# Substitutions in a nanobody against succinate dehydrogenase assembly factor 2

The target is succinate dehydrogenase assembly factor 2 from an unclassified Acuticoccus.

Target sequence: MSGTTRSSANLAPRRKRLIFQAWHRGTREMDLLMGMFTDEHIDTFTDAELTEFETLLNVPDTVLYRWITEQDEVPDNHRCAILDKIISFHKSRVP

Starting nanobody (numbered sequentially, like the target): EVQLVESGGGVVQPGGSLRLSCAASGSIFSDNVMAWYRQAPGKQRELVALIFTGGFTYSADSVKGRFTISRVNAKDTVYLQMNSLRPEDTALYYCYMLQFLDDGSERYWGQGTLVTVSS

Predicted structure:
Amino acid sequence: MSGTTRSSANLAPRRKRLIFQAWHRGTREMDLLMGMFTDEHIDTFTDAELTEFETLLNVPDTVLYRWITEQDEVPDNHRCAILDKIISFHKSRVP
Amino acid sequence: EVQLVESGGGVVQPGGSLRLSCAASGSIFSDNVMAWYRQAPGKQRELVALIFTGGFTYSADSVKGRFTISRVNAKDTVYLQMNSLRPEDTALYYCYMLQFLDDGSERYWGQGTLVTVSS
């Protein structure tokens, strides 16, 4: 799988850019981790959540992976509602 | 360095089952992704399933519902339970690991285990 599975035709340019960024992380694994969540939720993010998500997408993937898989504790300056949603999304998909 | 050793391949009839195993050894960090890829003759290598450290999994549409990836982190071992096998599942199956480092990532491949589905 090499990218988004959702249409973005009716989304604002900011949301379209974030879908692209989430699916173009440099490894297939991080593409799947970030992109699947984004496909599911991008159209329901509030403006505040979009800003939080933009900040998270700039975190290095090695750090972000460890936060999302709960291998490291998230620092206070990066704790946010959107990160909690990402963690919950992936935990709900653990077999 | 990391070494990956696959086992469990063989010949099975359509509708049968096999369980593949991959044991990882070497300098293994907990922040890794393990996966199975396969390559049929004349085709490109394709991702079959992957599993993150936290247990989140992805499976290709062609195997969804039939194959299940799992891992035992304490043993650094990943499994692929393959049920309801079809002739199109015939391929060389490769174990794969992506390991995140402080400033990048490293990828490791096994040598493969052959699965043949035929009558």
């Amino acid at each position: 799988m090499s990218g988004t599975t959702r249409s973005s035709a009716n989304l604002a340019p900011r949301r379209k850019r974030l879908i692209f960024q989430a699916w173009h992380r440099g490894t297939r694994e991080m593409d799947l981790l970030m992109g699947m969540f984004t496909d599911e939720h991008i159209d329901t993010f509030t403006d505040a959540e979009l800003t939080e998500f933009e900040t998270l997408l700039n975190v290095p993937d090695t750090v972000l992976y460890r936060w999302i898989t709960e291998q490291d504790e998230v620092p206070d300056n990066h704790r946010c509602a959107i990160l909690d949603k990402i963690i919950s999304f992936h935990k709900s998909r653990v077999p | 360095e990391v070494q990956l050793v696959e086992s469990g391949g063989g010949v099975v009839q359509p509708g049968g089952s096999l369980r593949l195993s991959c044991a990882a050894s070497g300098s293994i960090f907990s922040d890794n992704v393990m996966a199975w890829y396969r390559q049929a003759p004349g085709k490109q290598r394709e991702l079959v399933a992957l599993i993150f450290t936290g247990g989140f999994t992805y499976s290709a549409d062609s195997v969804k519902g039939r194959f299940t990836i799992s891992r035992v982190n304490a043993k650094d071992t990943v499994y692929l339970q393959m049920n309801s096998l079809r002739p199109e599942d015939t391929a060389l199956y490769y174990c794969y690991m992506l390991q995140f480092l402080d400033d990048g990532s490293e990828r490791y491949w096994g040598q493969g285990t052959l699965v043949t589905v035929s009558s």

All structures and binding effects here are computed estimates that await experimental confirmation.

## 1. Phe52→Asn, Phe56→Gln, Arg107→Leu

In the binder's CDR2, Phe52 rests against target Glu29, Leu33 and Tyr65, and Phe56 against target Met36 and His90. Arg107 in CDR3 grazes target Gly26 and Thr27. Swapping in these three substitutions is predicted to leave a far weaker binder. No reliable pose emerges, plausibly because small amides cannot replace two aromatic rings. The starting design remains the incumbent.

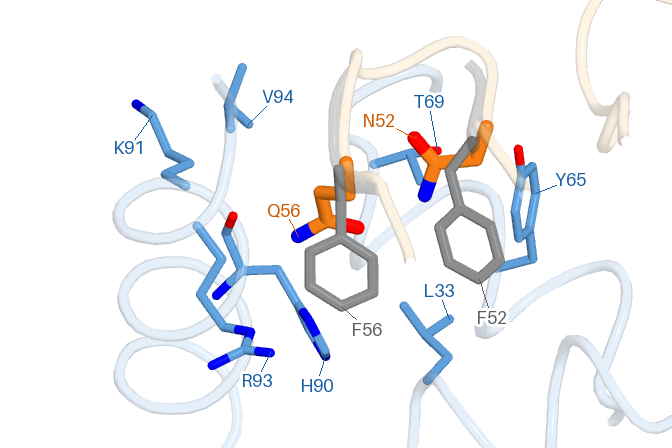
Phe56→Gln and Phe52→Asn overlaid on the earlier pose, with old side chains gray, new ones orange, and target residues including Leu33, Tyr65 and His90 blue. Only one of the repeated predictions is pictured each time, with dashes for its possible hydrogen bonds; the discussion ignores those that don't recur across predictions.

## 2. Leu50→Glu

Binder Leu50 makes a hydrophobic contact with target Leu32. For this candidate, predicted affinity declines sharply. The complex cannot be modelled with confidence. The likely cause is a carboxylate placed against a nonpolar side chain and near the like charge of target Glu29.

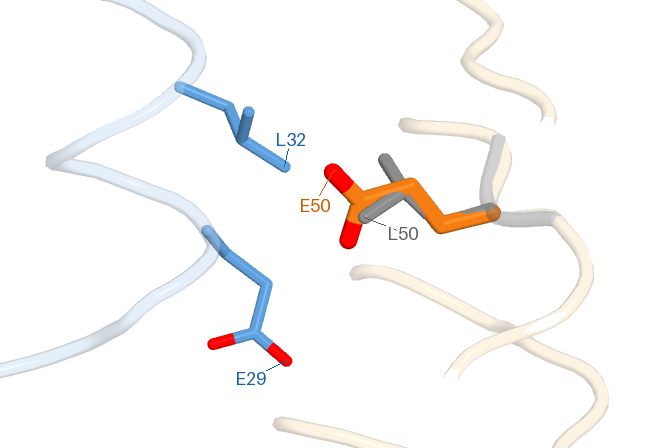
Leu50→Glu overlaid on the earlier pose beside target Glu29 and Leu32.

## 3. Leu50→Gly, Gly54→Ile, Phe56→Asn

Binder Leu50 and Phe56 together cover target Leu32, Met36 and His90, while Gly54 skims target Thr69. Taken together, the substitutions appear to disfavor modelled binding strongly. No dependable pose results. Losing two hydrophobic side chains may be responsible, although added bulk at position 54 could contribute.

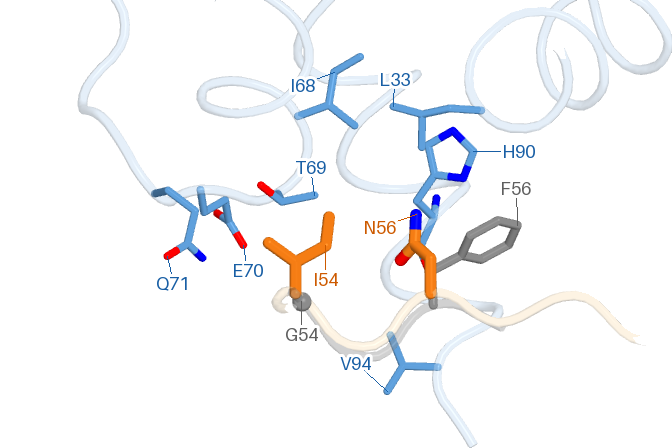
Phe56→Asn and Gly54→Ile overlaid on the earlier pose near target Leu33, Thr69 and His90.

## 4. Phe52→Ala, Leu98→Arg

Binder Phe52 contacts target Glu29, Leu33 and Tyr65, and Leu98 in CDR3 contacts target Thr27 and Glu29. The candidate's predicted affinity decreases, and its placement is uncertain. Arginine could in principle pair with target Glu29, but any such benefit seems insufficient to offset the lost packing.

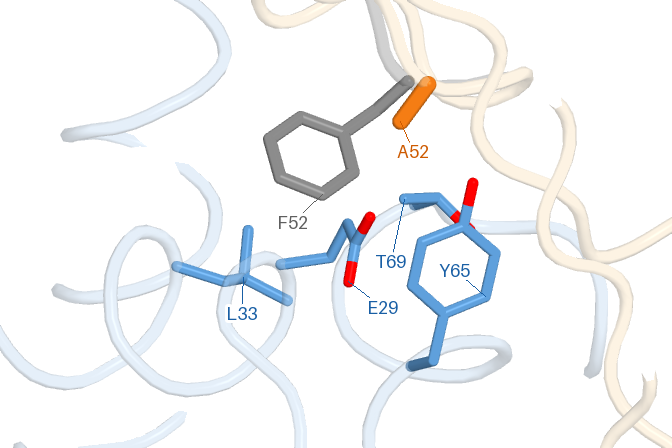
Phe52→Ala overlaid on the earlier pose near target Glu29, Leu33 and Tyr65.

## 5. Asp31→Glu, Leu50→Phe, Phe52→Tyr

Asp31 in CDR1 lies against target Tyr65 and forms a salt bridge with target Arg66. Binder Leu50 and Phe52 cover target Glu29, Leu32, Leu33 and Tyr65. Swapping in these substitutions is expected to leave about as good a binder, so the incumbent stays.

Glu31 loses the salt bridge, and binder Asn32 loses its backbone hydrogen bond to target Tyr65. Phe50, however, contacts target Glu29 and Leu32, and Tyr52 hydrogen-bonds to the target backbone at Glu29 and Leu33. Gains and losses may cancel.

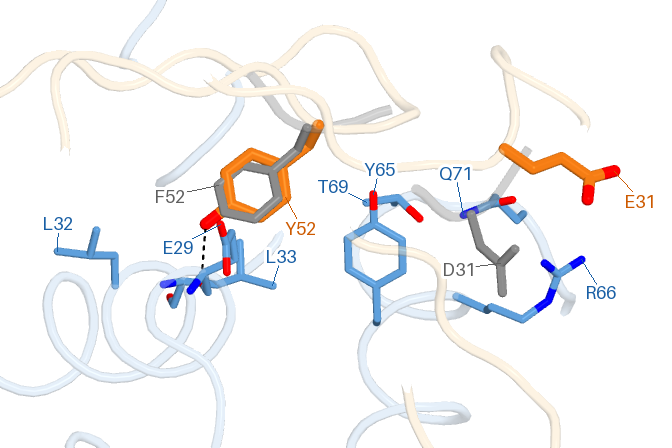
Phe52→Tyr and Asp31→Glu with target Glu29, Leu33, Tyr65 and Arg66.

## 6. Val33→Ala, Gly55→Tyr

Binder Val33 sits against target Glu29 and Tyr65, and Gly55 brushes target Val94 and Pro95. Predicted affinity holds roughly steady, and neither substitution is kept. Both new residues make only marginal contact, and the salt bridge to target Arg66 disappears. New contacts from binder Thr53 to target Gln71 and from binder Phe56 to target Lys91 may compensate.

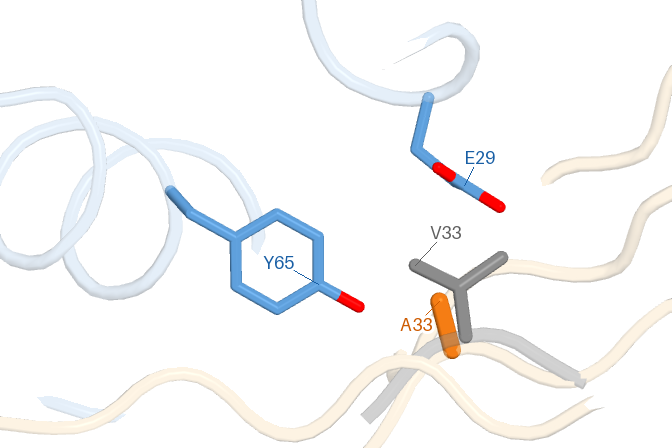
Val33→Ala with target Glu29 and Tyr65.

## 7. Thr53→Tyr, Gly104→Ser

Binder Thr53 hydrogen-bonds to target Tyr65 through both backbone and side chain and touches target Gln71. Gly104 in CDR3 grazes target Thr62. As a pair, the substitutions appear to favor modelled binding, and this candidate becomes the incumbent.

Tyr53 keeps the backbone bond and the contact with target Gln71. Binder Thr57 gains a backbone hydrogen bond with target Arg93, while Leu50 and Phe52 reach target Glu29 and Met30, respectively. CDR2 may sit more snugly, though neither substitution can be credited alone.

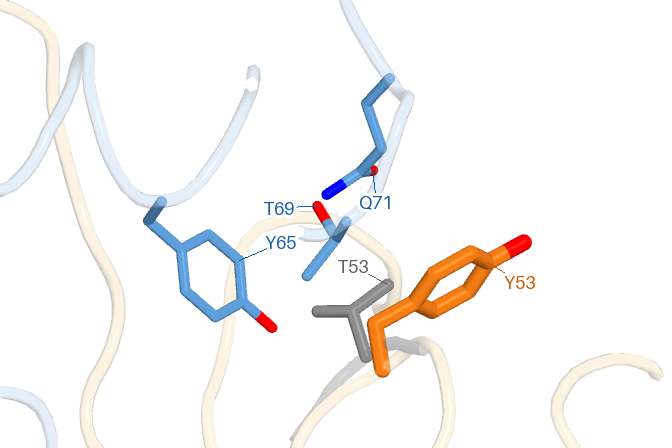
Thr53→Tyr with target Tyr65, Thr69 and Gln71.

## 8. Phe56→Tyr, Arg107→Tyr

In the incumbent, Phe56 nestles among target Leu32, Leu33, Met36, Phe89, His90 and Arg93, sharing a backbone hydrogen bond with His90. Binder Arg107 skims target Gly26 and Thr27. The candidate's predicted affinity decreases steeply, with no trustworthy pose. This largely nonpolar pocket may not accommodate a hydroxyl, although the effect of Tyr107 cannot be separated.

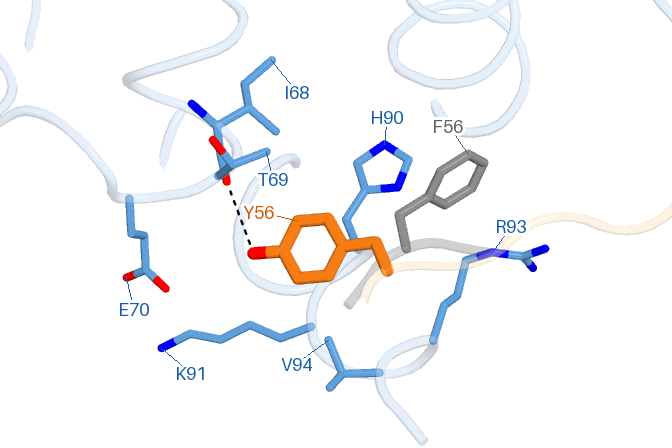
Phe56→Tyr with target Ile68, Thr69, His90 and Arg93.

## 9. Asp31→Phe, Val33→Lys

Binder Asp31 pairs with target Arg66, and Val33 contacts target Glu29 and Tyr65. Swapping in both substitutions is predicted to weaken binding greatly. No reliable pose is found. Candidates 5 and 6 lose the salt bridge at little net cost, so a poor fit of the larger side chains seems the likelier explanation.

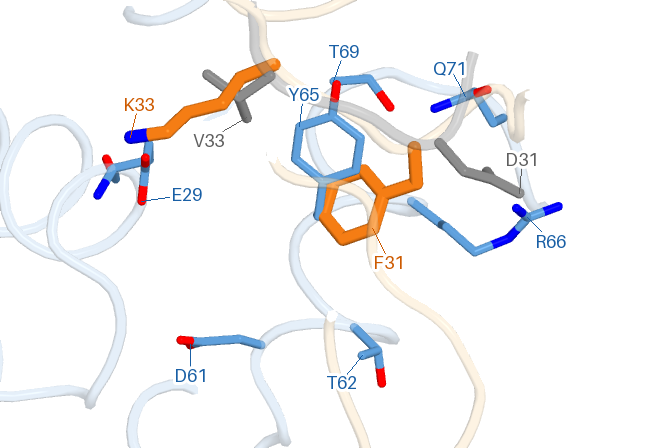
Asp31→Phe and Val33→Lys overlaid on the earlier pose near target Glu29, Tyr65 and Arg66.

## 10. Phe52→Gln, Phe100→Val

Binder Phe52 now touches target Glu29, Met30, Leu33, Tyr65 and His90, while Phe100 in CDR3 covers target Asp61, Thr62 and Tyr65. For this candidate, computed affinity declines sharply. Its placement is unresolved, probably because two rings that meet target Tyr65 are removed at once.

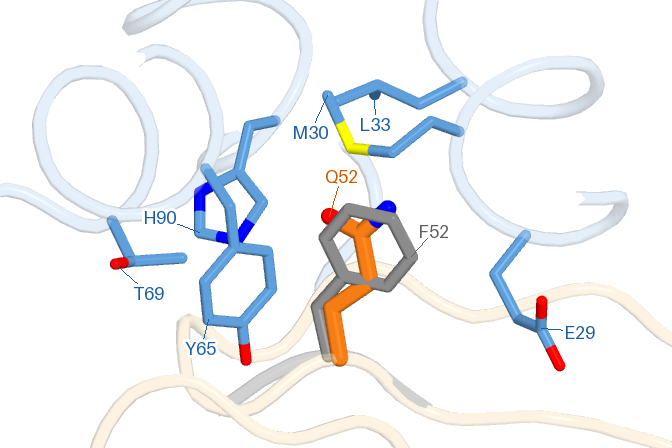
Phe52→Gln overlaid on the earlier pose near target Met30, Leu33 and Tyr65.

## 11. Gly54→Pro, Leu98→Ile, Leu101→Gln

Binder Gly54 lightly touches target Thr69, His90 and Val94. Leu98 rests on target Thr27 and Glu29, and Leu101 grazes target Thr62. Together, the substitutions appear to disfavor modelled binding.

Ile98 and Gln101 keep their predecessors' contacts, and Pro54 presses against target Thr69. Binder Phe52 loses target Met30 and His90, and Phe56 loses target Leu33, suggesting that the rigid proline may shift CDR2.

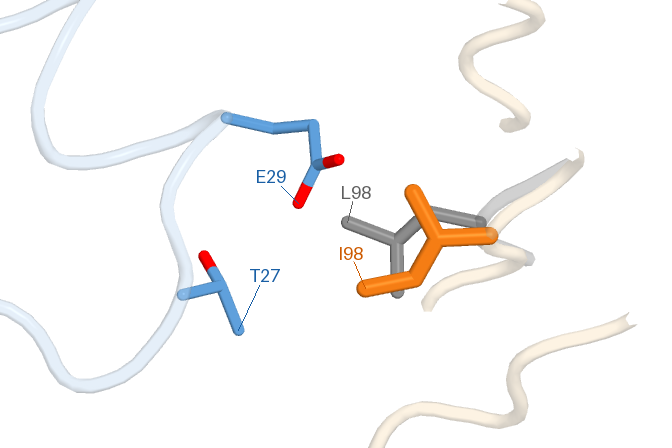
Leu98→Ile with target Thr27 and Glu29.

## 12. Asp103→Gly

Asp103 in CDR3 has no persistent contact with the target. The candidate's predicted affinity increases, making it the new incumbent.

Gly103 only brushes target Thr62. Elsewhere, binder Asp31 trades its salt bridge for backbone hydrogen bonds to target Tyr65 and Gln71, while binder Ser30 and Tyr53 each lose a hydrogen bond. The contacts do not clearly explain the gain, which may reflect a freer loop or the removal of a charge.

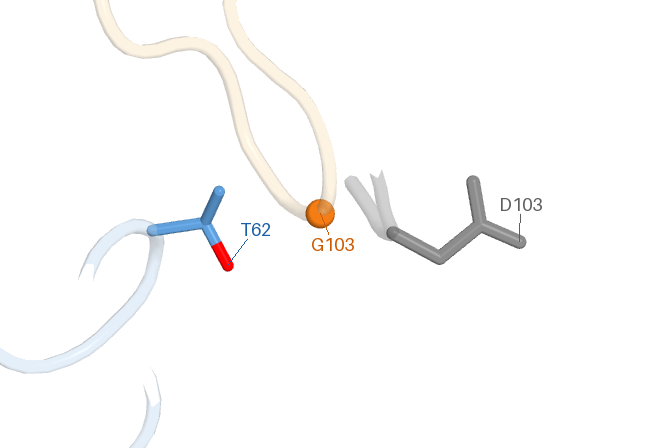
Asp103→Gly with target Thr62.

## 13. Phe56→Gly, Ser104→Leu

Binder Phe56 fills the pocket around target Leu33, Met36 and Phe89, whereas Ser104 skims target Thr62. Swapping in this pair is expected to leave a far weaker binder. No dependable pose remains, most plausibly because glycine leaves the pocket empty.

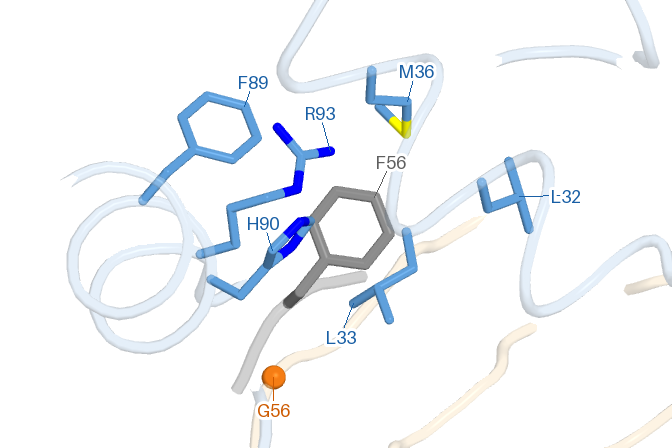
Phe56→Gly with target Leu32, Leu33, Met36, Phe89 and His90.

## 14. Phe56→Asp

This substitution alone replaces the binder's ring in the same pocket. Predicted affinity declines steeply, and the binder cannot be placed reliably. The loss traces to position 56, where aspartate presumably sacrifices packing and is costly to bury.

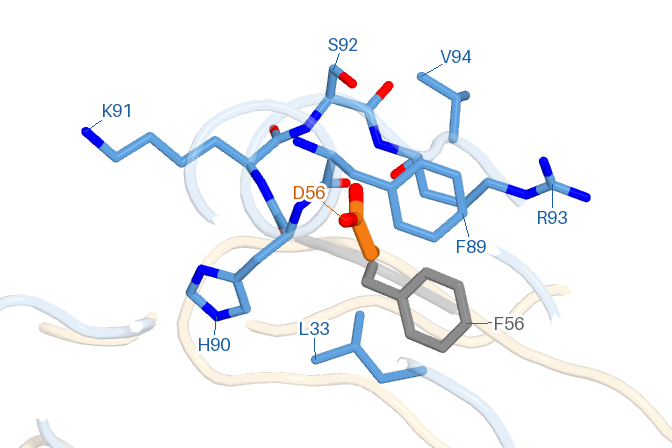
Phe56→Asp overlaid on the earlier pose near target Leu33, Phe89 and His90.

## 15. Val33→Ile, Phe56→Tyr, Tyr58→Leu

Binder Val33 contacts target Glu29 and Tyr65, Phe56 occupies its pocket, and Tyr58 touches target Met1 and Leu32. In combination, the substitutions appear to disfavor modelled binding strongly.

Ile33 keeps the same partners, and Leu58 meets target Leu32 and Met36. Tyr56 retains target Leu33, His90 and Arg93 but loses Leu32, Met36, Phe89 and the backbone bond to His90. As in candidate 8, the hydroxyl is a plausible but unisolated cause.

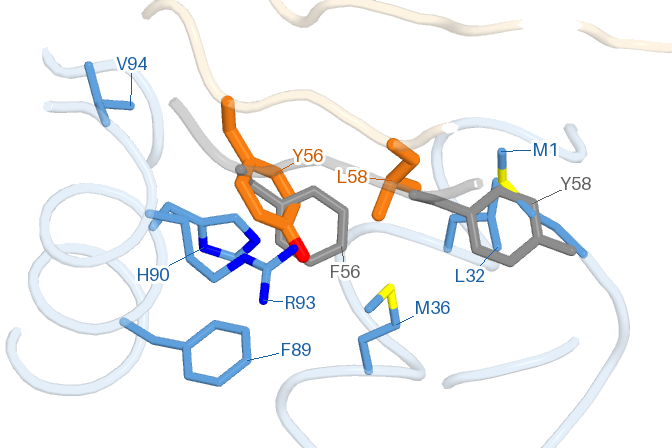
Phe56→Tyr and Tyr58→Leu with target Leu32, Met36, Phe89 and His90.

## 16. Tyr53→Thr, Ser104→Thr, Glu106→Asp

Binder Tyr53 now only grazes target Tyr65 and His90. In CDR3, Ser104 skims target Thr62 and Glu106 has no lasting contact. The candidate's predicted affinity increases, and it becomes the incumbent.

The restored Thr53 hydrogen-bonds to target Tyr65, while Thr104 and Asp106 add no contacts. That bond may help, but tyrosine is part of the gain in candidate 7, so the preference could depend on context or the benefit could come from CDR3.

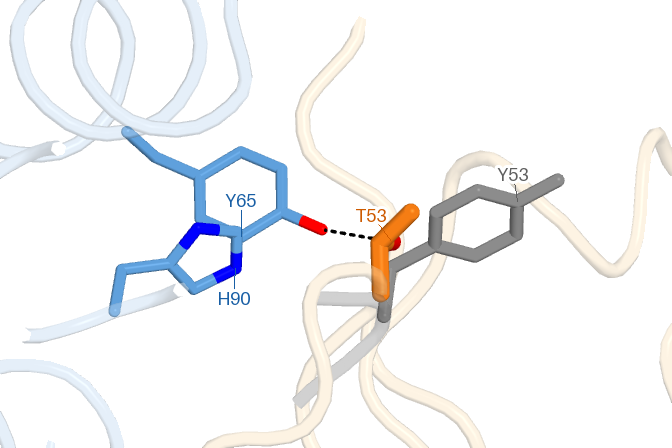
Tyr53→Thr with target Tyr65 and His90.

## 17. Gly54→Gln, Phe56→Gln

Binder Gly54 and Phe56 both hydrogen-bond through their backbones to target His90, with the ring seated in its pocket. Swapping in two glutamines is predicted to leave a much weaker binder.

Gln54 hydrogen-bonds to target Thr69 and Glu70. Gln56 bonds to the backbone of target His90 but abandons target Leu32, Leu33, Met36 and Phe89. The new polar contacts apparently cannot replace hydrophobic burial.

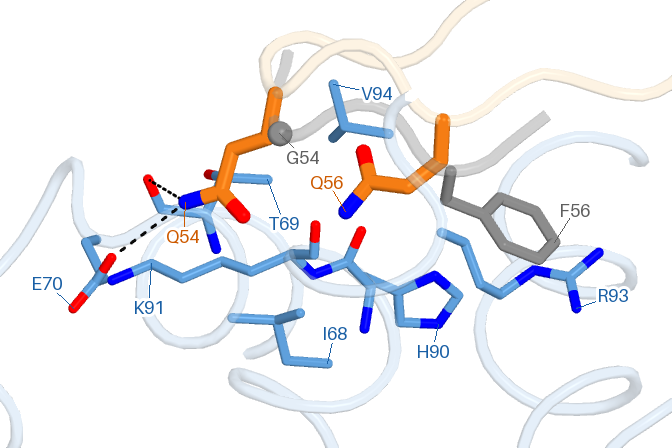
Phe56→Gln and Gly54→Gln with target Thr69, Glu70, His90 and Arg93.

## 18. Phe56→Asp

This substitution recurs in the updated incumbent, whose Phe56 contacts target Leu32, Leu33, Met36, Phe89 and His90. Computed affinity again declines sharply. The binder adopts a different pose in which Asp56 has no stable target contact, consistent with the ring acting as an anchor.

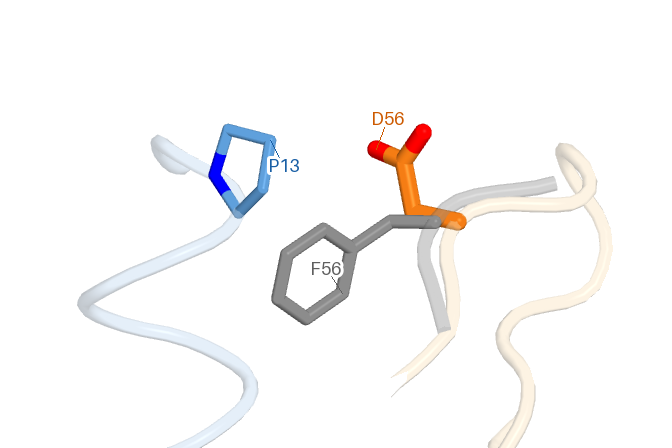
Phe56→Asp with target Pro13, showing the earlier binder overlaid on the new pose.

## Final design

Candidate 16 is the best overall, with a confidently modelled interface and far better predicted binding than the start. Its net substitutions are Asp103→Gly, Gly104→Thr and Glu106→Asp.

Final sequence: EVQLVESGGGVVQPGGSLRLSCAASGSIFSDNVMAWYRQAPGKQRELVALIFTGGFTYSADSVKGRFTISRVNAKDTVYLQMNSLRPEDTALYYCYMLQFLDGTSDRYWGQGTLVTVSS

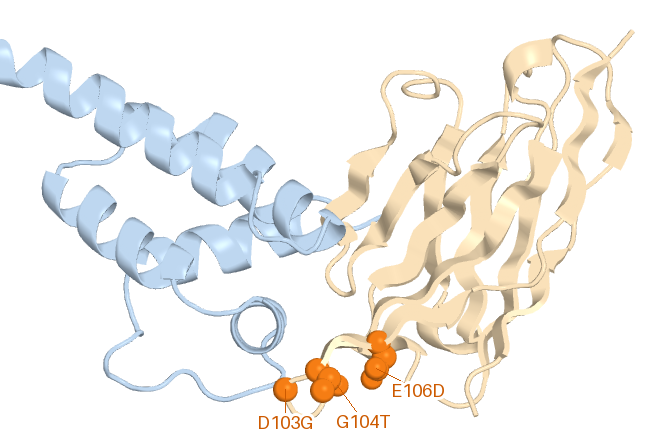
The final complex, with the target pale blue, the binder pale orange and side chains that differ from the start as orange spheres.

## What the target wants from a binder

The predictions favor a hydrophobic CDR2, above all phenylalanine at binder position 56, seated among target Leu32, Leu33, Met36, Phe89 and His90. Position 52 suits an aromatic ring and position 50 a sizable nonpolar side chain, with Tyr52 and Phe50 tolerated together.

Around this core, binder Val33 and Phe100 meet target Tyr65, and binder Leu98 meets target Glu29. Hydrogen bonds run from binder Asp31 and Thr53 to target Tyr65, from binder Tyr96 to target Glu29, and from binder Gly54 to target His90. Every predicted gain preserves the core and includes a change in peripheral CDR3, where only glycine at 103 is shown to help on its own.

The predictions argue against acidic residues at binder positions 50 and 56. Combined substitutions also caution against glycine, amides or even tyrosine at 56, nonaromatic residues at 52, lysine at 33, and replacing Gly54.